Mutating a minibinder against a RelE/ParE family toxin

The target is a type II toxin-antitoxin system RelE/ParE family toxin from an unclassified Bifidobacterium.

Target sequence: MIDELAKHIKNDNIKIDNSIGYAMGNFQVEFYALPNGKEPMQKLLNSVDEKMARKLLDDIDMLRVYGNSLREPYSKRVSGGIFELRVRQSTNDVRALYFFMKGRRIIITNGFVKKQNKLPLVELSRAKRYRKDWSERKA

Starting binder sequence: MKKLELKEINEEYVQLFQKFHRFLKEQGISSEDIMKIMFKLFRIFKNGGPEEALKEFEKFLKKHKKKKQ

The predicted pose of the binder on its target:
């Protein structure tokens, strides 16, 4: 695949520097799980229609690629290290809250369907509580 | 109804998209424009596979090259 990409681009007098290695890194993304094993973000994925769920997972993959380089309008820093991934599909607007850990790790705490222009303080408070719980239980 | 869940992404594809990004940056394209292009390419990749994403990438590069001339 990568070799085919380089060949296609060279045939059109467009070059990709093949010496750019895999050192750009990617981020590992995981869903926070409550002590009982349930994952709030998985519950949201199960609750939305299939088109939205697919788009959420696609945009989470872009979060893997960009990590902390993902910017508005796709992501926004909300409060004290909590970030908001913004996903729109048709008339639905969904947000996923996440934070970074060392070692290129992203933990998605919870998500919600946005019904107002402002971030619900309840969901932000949940994300902060889940971050604290995750940090206290990690090895 | 199909249940969707978080899956491991193929590392090779992550690296491919990072190469797309680096190449666009080397062409002097703004960070805002790169991000728009990369989200479009990723949607095309997810819907039509890597060959469709490559075709779209090449098409964009030809357009950008012509604008700079």
């Amino acid at each position: 695949m990568i070799d085919e990409l380089a060949k296609h681009i060279k045939n059109d007098n467009i070059k990709i520097d093949n010496s750019i290695g895999y050192a750009m890194g990617n981020f590992q993304v995981e869903f926070y799980a409550l002590p009982n094993g349930k994952e709030p973000m998985q519950k949201l994925l199960n609750s939305v229609d299939e088109k939205m769920a697919r788009k959420l997972l696609d945009d989470i993959d872009m979060l893997r690629v960009y990590g902390n380089s993902l910017r508005e309008p796709y992501s926004k820093r909300v409060s004290g290290g909590i970030f908001e991934l913004r996903v729109r599909q048709s008339t639905n607007d969904v947000r996923a809250l996440y934070f970074f850990m060392k070692g290129r790790r992203i933990i998605i705490t919870n998500g919600f369907v946005k019904k107002q222009n402002k971030l619900p303080l309840v969901e932000l408070s949940r994300a902060k509580r889940y971050r604290k719980d995750w940090s206290e239980r990690k090895a | 109804m199909k249940k969707l869940e978080l899956k491991e992404i193929n590392e090779e594809y992550v690296q491919l998209f990072q190469k797309f990004h680096r190449f666009l940056k080397e062409q002097g394209i703004s960070s805002e424009d790169i991000m728009k292009i990369m989200f479009k390419l990723f949607r095309i990749f997810k819907n039509g596979g890597p060959e469709e994403a490559l075709k779209e990438f090449e098409k964009f590069l030809k357009k950008h090259k012509k604008k700079k001339q």

All structures here are computed rather than measured, so read every effect on binding as a prediction.

The first candidate carries K3Q, V14K and R43G, which would seem to leave predicted affinity far lower. In the starting binder, Lys3 lies against target Asn46, Val14 against target Asn26 and Val65, and Arg43 forms a salt bridge with target Asp58. The variant cannot be placed reliably. A charge beside Val65, the lost salt bridge or a helix-loosening glycine could each be responsible.

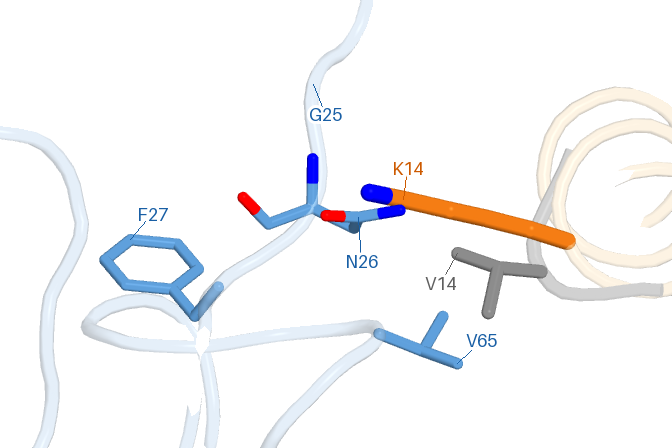
V14K laid onto the parent's pose near target Asn26 and Val65, with the old side chain gray, the new one orange and target residues blue. Here and below, any dashes link polar atoms that lie close in one sampled model; the discussion ignores those that don't recur across predictions.

With E5N, K36Y and F39L, modeled engagement likely fades sharply, and again no dependable pose emerges. Binder Glu5 and Lys36 only graze the target, whereas Phe39, in helix 2, sits against target Asp59, Met62, Leu70 and Tyr74. Shrinking that ring is the natural suspect, though it is not tested alone.

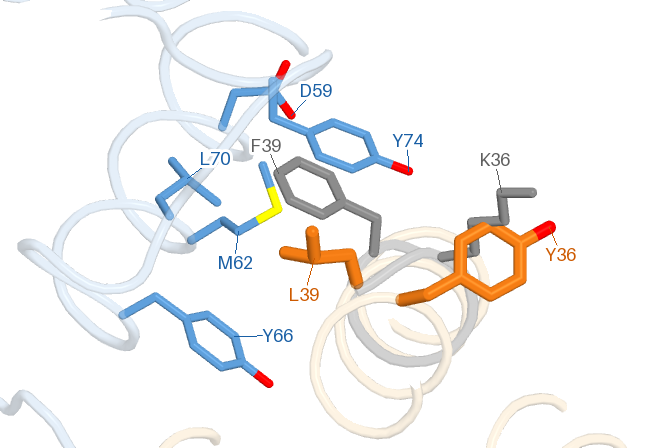
F39L and K36Y with target Asp59, Met62, Tyr66, Leu70 and Tyr74.

Once Q18Y, F20I and L54R are made, the predicted interaction is undermined. In the parent sequence, Gln18 meets target Met24, while Phe20 and Leu54 both rest on target Leu5. The variant's placement is uncertain, but a smaller side chain and a charged one are plausibly poorer partners for that leucine.

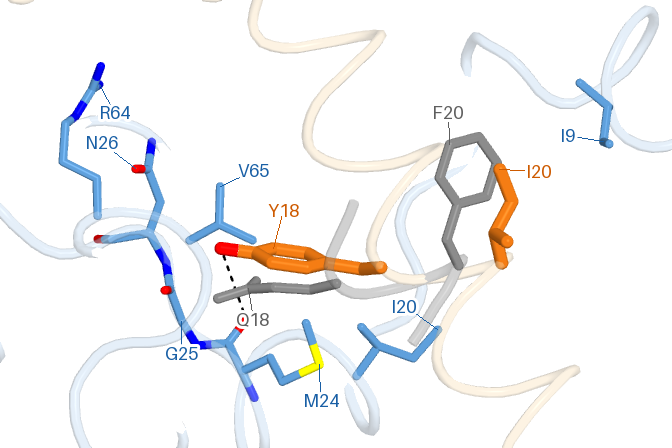
Q18Y and F20I with target Ile9, Ile20, Met24 and Val65.

In the L6W variant, computed recognition is about the same, and the parent sequence stays. Leu6, in the binder's N-terminal loop, lies on target strand residues Val29, Glu30 and Phe31. The pose shifts, and tryptophan instead meets target Leu57 and Asp61 and hydrogen-bonds to Asp58. Binder Glu8 gains a salt bridge to target Arg64, while binder Leu4 loses its backbone hydrogen bond to target Gln42, so gains and losses may cancel.

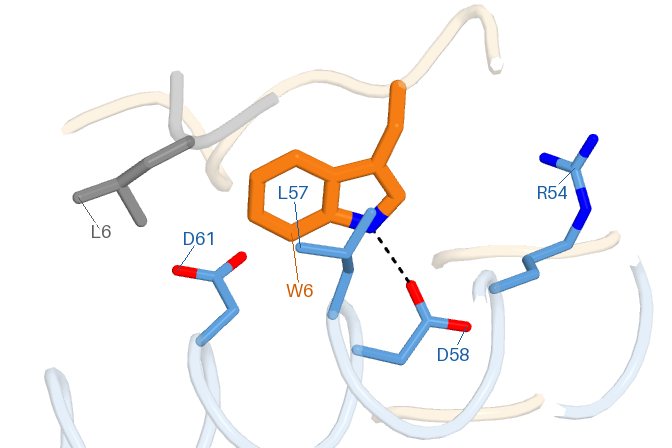
L6W, with the old binder laid onto the new pose, near target Leu57, Asp58 and Asp61.

For Q18V, in helix 1, the predicted effect on binding is strongly favorable. Valine keeps glutamine's contact with target Met24, and its compact, nonpolar side chain probably suits methionine better. Elsewhere, binder Leu6 reaches target Leu57, binder Val14 reaches target Arg64, and binder Leu16 reaches target Ile9, suggesting a closer overall fit. This candidate becomes the parent sequence.

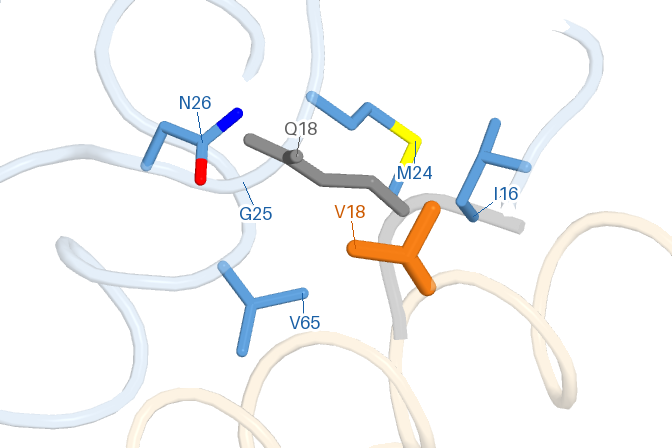
Q18V with target Ile16, Met24, Asn26 and Val65.

Were the binder to take on I9L, R22I and F23E, the expected result would be a large loss of binding. Binder Ile9 sits against target Asp61 and Arg64, binder Arg22 skims target Asp17, Ile20 and Tyr22, and binder Phe23 covers target Met1 and Leu5. Without a trustworthy pose for the variant, the loss cannot be traced to one mutation.

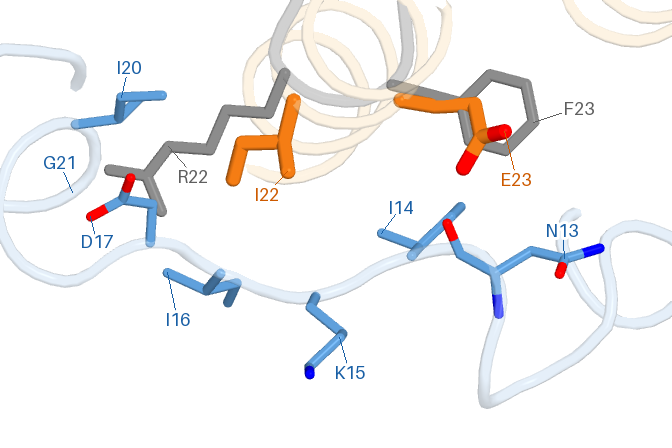
R22I and F23E with target Ile14, Lys15, Asp17 and Ile20.

It would seem that F23E alone leaves predicted affinity lower. The glutamate leaves target Met1 and Leu5 to touch Ile14 and hydrogen-bond to the Lys15 backbone. Binder Phe57 also loses target Leu5, and binder Val14 loses target Arg64. In this parent sequence, the new hydrogen bond apparently fails to repay the lost nonpolar contact.

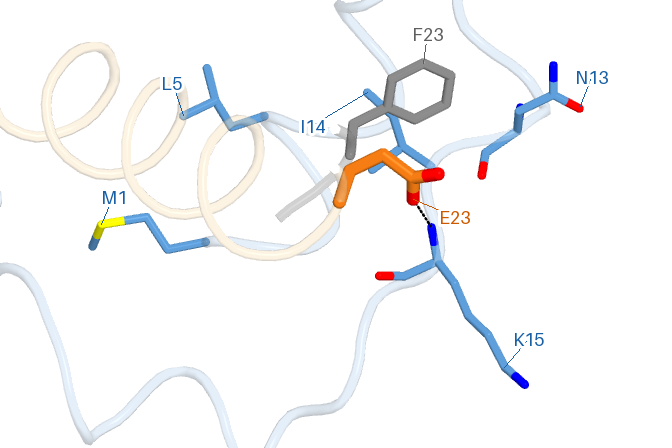
F23E with target Met1, Leu5, Ile14 and Lys15.

The R22L variant's modeled engagement likely fades a great deal. Leucine settles against target Ile20, which arginine only brushes, but binder Phe23 comes off target Leu5. One possibility is that a hydrophobic residue here draws helix 1 out of position, though the contacts hardly explain so large a drop.

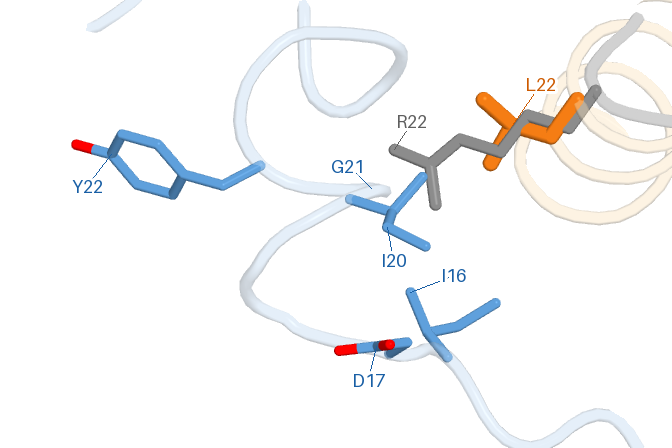
R22L with target Asp17, Ile20 and Tyr22.

Once R22I, M35I and E58A are made, the computed interaction is badly weakened. The binder docks differently: residue 22 moves from near target Ile20 to Met62 and Tyr74, and residue 35 leaves target Tyr66, Leu70 and Tyr74 for Met24 and Val65. Ala58 removes a possible repulsion with target Asp3 but makes no lasting contact. The changed pose prevents judging these mutations separately.

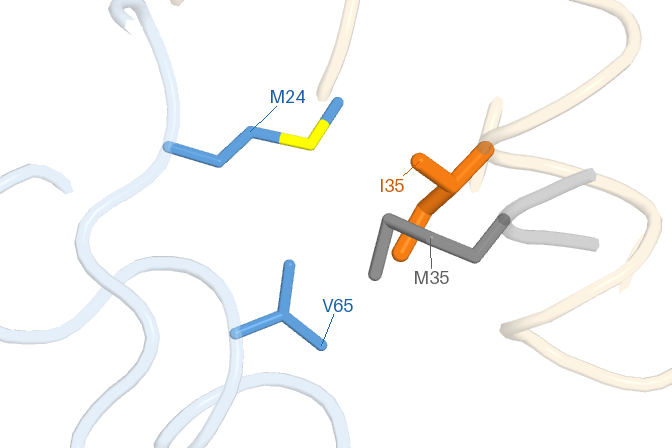
M35I, with the old binder laid onto the new pose, near target Met24 and Val65.

In the variant with L4V, K7V and F23L, predicted recognition is poorer. Binder Val4 keeps the backbone hydrogen bond to target Gln42 and the contact with Ala53, exchanging Arg54 for Leu45 and Leu57. Binder Val7 lacks lysine's backbone hydrogen bond to target Arg64, and binder Leu23 loses the ring's contacts with target Met1 and Leu5. Binder Leu6 and Ile9 also shed contacts, suggesting a looser loop.

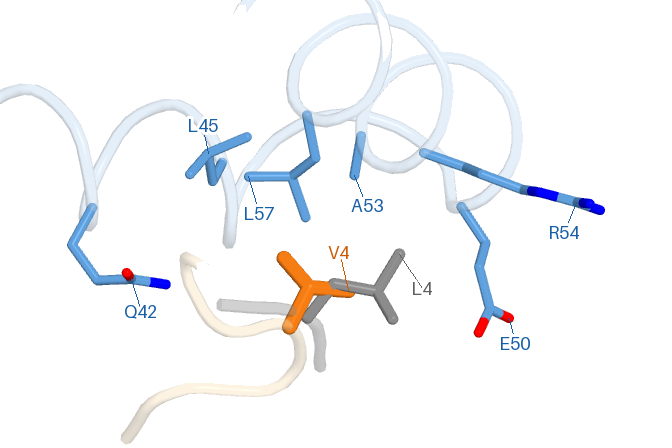
L4V with target Gln42, Leu45, Ala53, Arg54 and Leu57.

For M1P, R22E and N47R together, the computed effect on binding is favorable. Binder residue 1 has no stable contact before or after, Glu22 only grazes target Ile20, and Arg47 comes just within reach of target Asp58, whose charge it complements. Binder Leu6 exchanges target Glu30 and Phe31 for Ile60 and Asp61, and binder Lys7 loses its hydrogen bond to target Arg64. These contacts do not clearly explain the gain, but all three mutations enter the parent sequence.

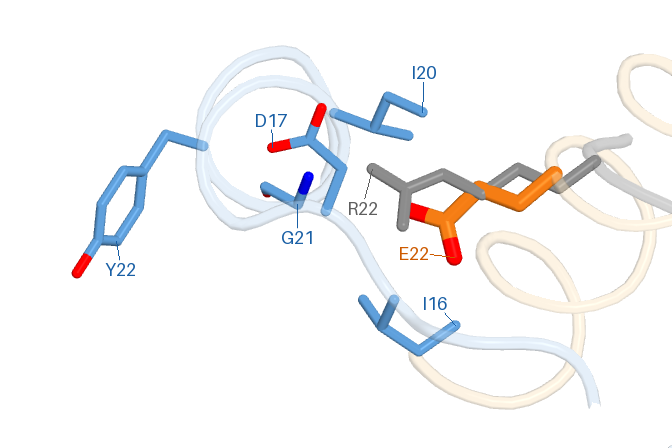
R22E with target Asp17, Ile20 and Tyr22.

Were this parent sequence to take on L6W, a loss of binding would be expected. Leucine touches target Val29, Leu57, Ile60 and Asp61, while tryptophan keeps only Leu57 and Asp61 and adds a hydrogen bond to Asp58. Binder Glu8 also ends up near the like charge of target Asp61. The larger ring seems to give up a good nonpolar fit.

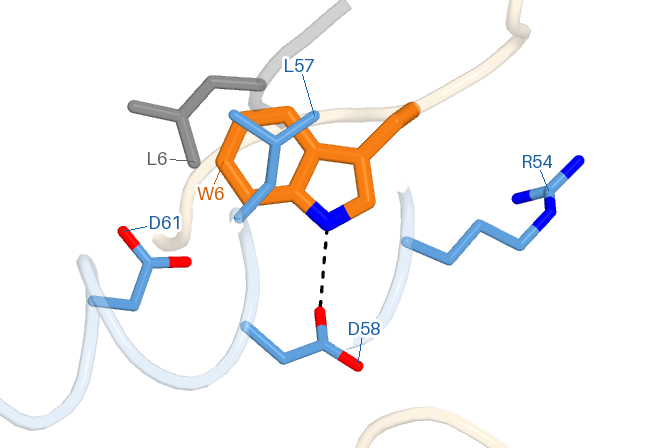
L6W, with the old binder laid onto the new pose, beside target Arg54, Leu57, Asp58 and Asp61.

It would seem that F39W leaves modeled affinity lower. Tryptophan meets the same target residues as phenylalanine, Asp59, Met62, Leu70 and Tyr74, so its bulk recruits no new partner. The binder's loop also rearranges, gaining some contacts and losing others. The site may simply fit phenylalanine better, but the contacts do not settle it.

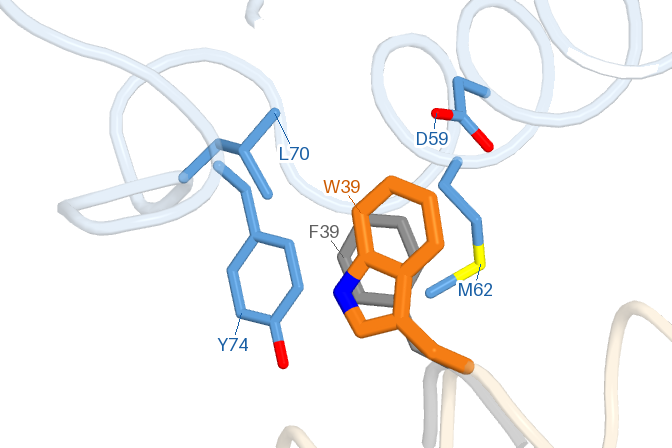
F39W with target Asp59, Met62, Leu70 and Tyr74.

With E8D, M35I and M38N, predicted engagement likely intensifies. Binder Asp8 gives up glutamate's salt bridge to target Arg64, and binder Ile35 keeps target Tyr66 and Tyr74 but loses Leu70. Binder Asn38 retains methionine's contact with target Tyr66 and adds a hydrogen bond to it. In the loop, Leu6 returns to target Glu30 and Phe31, and Lys7 regains its backbone hydrogen bond to target Arg64. Either hydrogen bond could contribute, though no mutation is isolated. All three join the parent sequence.

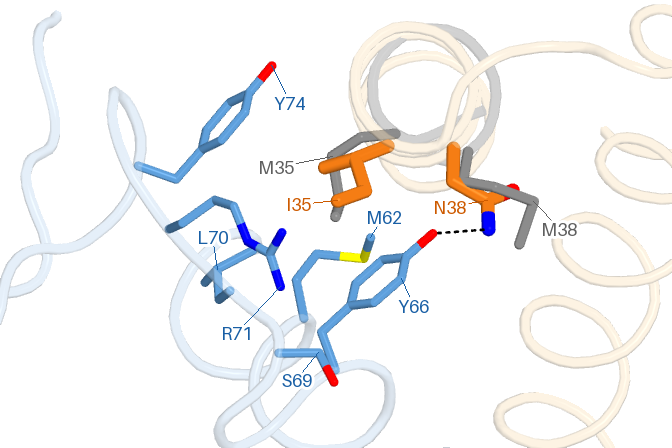
M35I and M38N with target Met62, Tyr66, Leu70 and Tyr74.

Once L6W is made in this background, the predicted interaction is severely undermined. Tryptophan keeps target Val29, Phe31 and Leu57 and exchanges Glu30 for Ile60. However, binder Lys7 loses its hydrogen bond to target Arg64, and binder Glu11 loses its own to the target's Asn26 backbone, pairing with Arg64 instead. In each background, accommodating tryptophan appears to disturb neighboring contacts, at a cost that depends on the parent sequence.

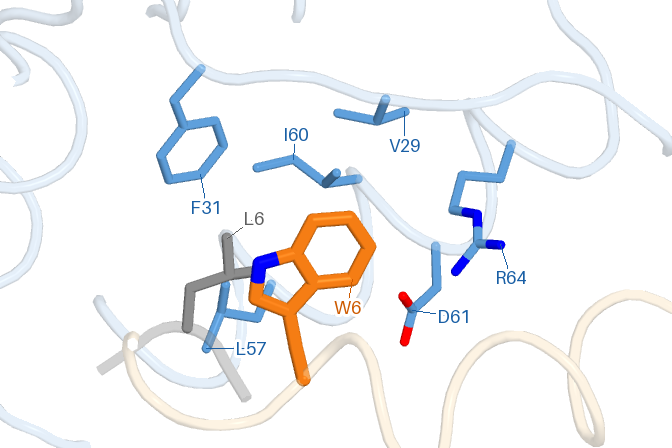
L6W, with the old binder laid onto the new pose, among target Val29, Phe31, Leu57 and Ile60.

In the F23E variant of the same parent sequence, computed recognition is essentially intact, and the mutation is not kept. Binder Phe23 now touches target Ile14 rather than Met1 and Leu5, and glutamate finds no persistent partner. The ring probably contributes less here, which would explain why its removal is tolerated.

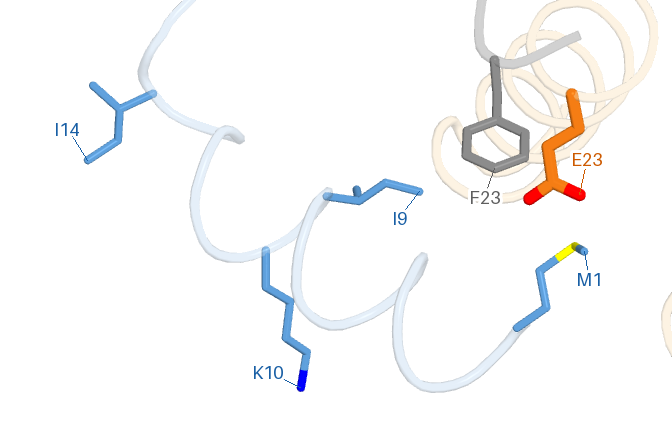
F23E with target Met1, Ile9, Lys10 and Ile14.

The best design carries M1P, E8D, Q18V, R22E, M35I, M38N and N47R, and is predicted to bind far better than the starting binder, with a confidently modeled interface.

Final binder sequence: PKKLELKDINEEYVQLFVKFHEFLKEQGISSEDIIKINFKLFRIFKRGGPEEALKEFEKFLKKHKKKKQ

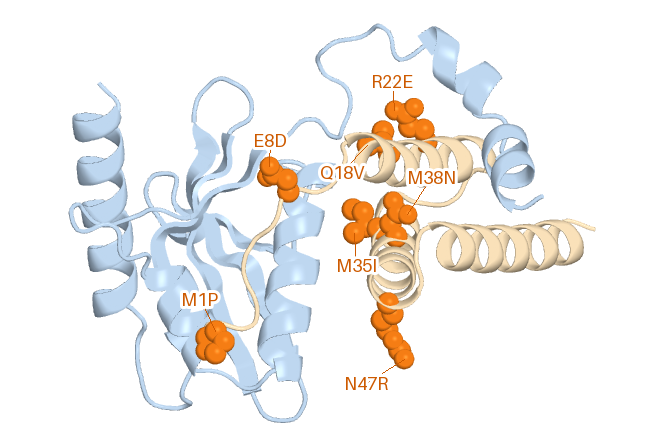
The final complex, with the target pale blue, the binder pale orange and the side chains that differ from the start as orange spheres.

The predictions favor a binder that covers the target's nonpolar patches with well-fitted side chains. The clearest preferences are valine at binder position 18 against target Met24, leucine at 6 against target Val29, Phe31 and Leu57, and phenylalanine at 39 against target Met62, Leu70 and Tyr74. Binder Val14, Phe20 and Phe42 supply further nonpolar contact, although none is tested alone.

The favored model also keeps backbone hydrogen bonds from binder Leu4 and Lys7 to target Gln42 and Arg64, and hydrogen bonds from binder His21 and Asn38 to target Tyr66. Positive side chains at binder positions 43 and 46 face target Asp58, Asp59 and Asp61. The predictions argue against tryptophan at binder positions 6 and 39 and against leucine at 22, where the charged arginine and glutamate are both accommodated. Phenylalanine at 23 is favored when it reaches target Met1 and Leu5, and seems dispensable when it touches only Ile14.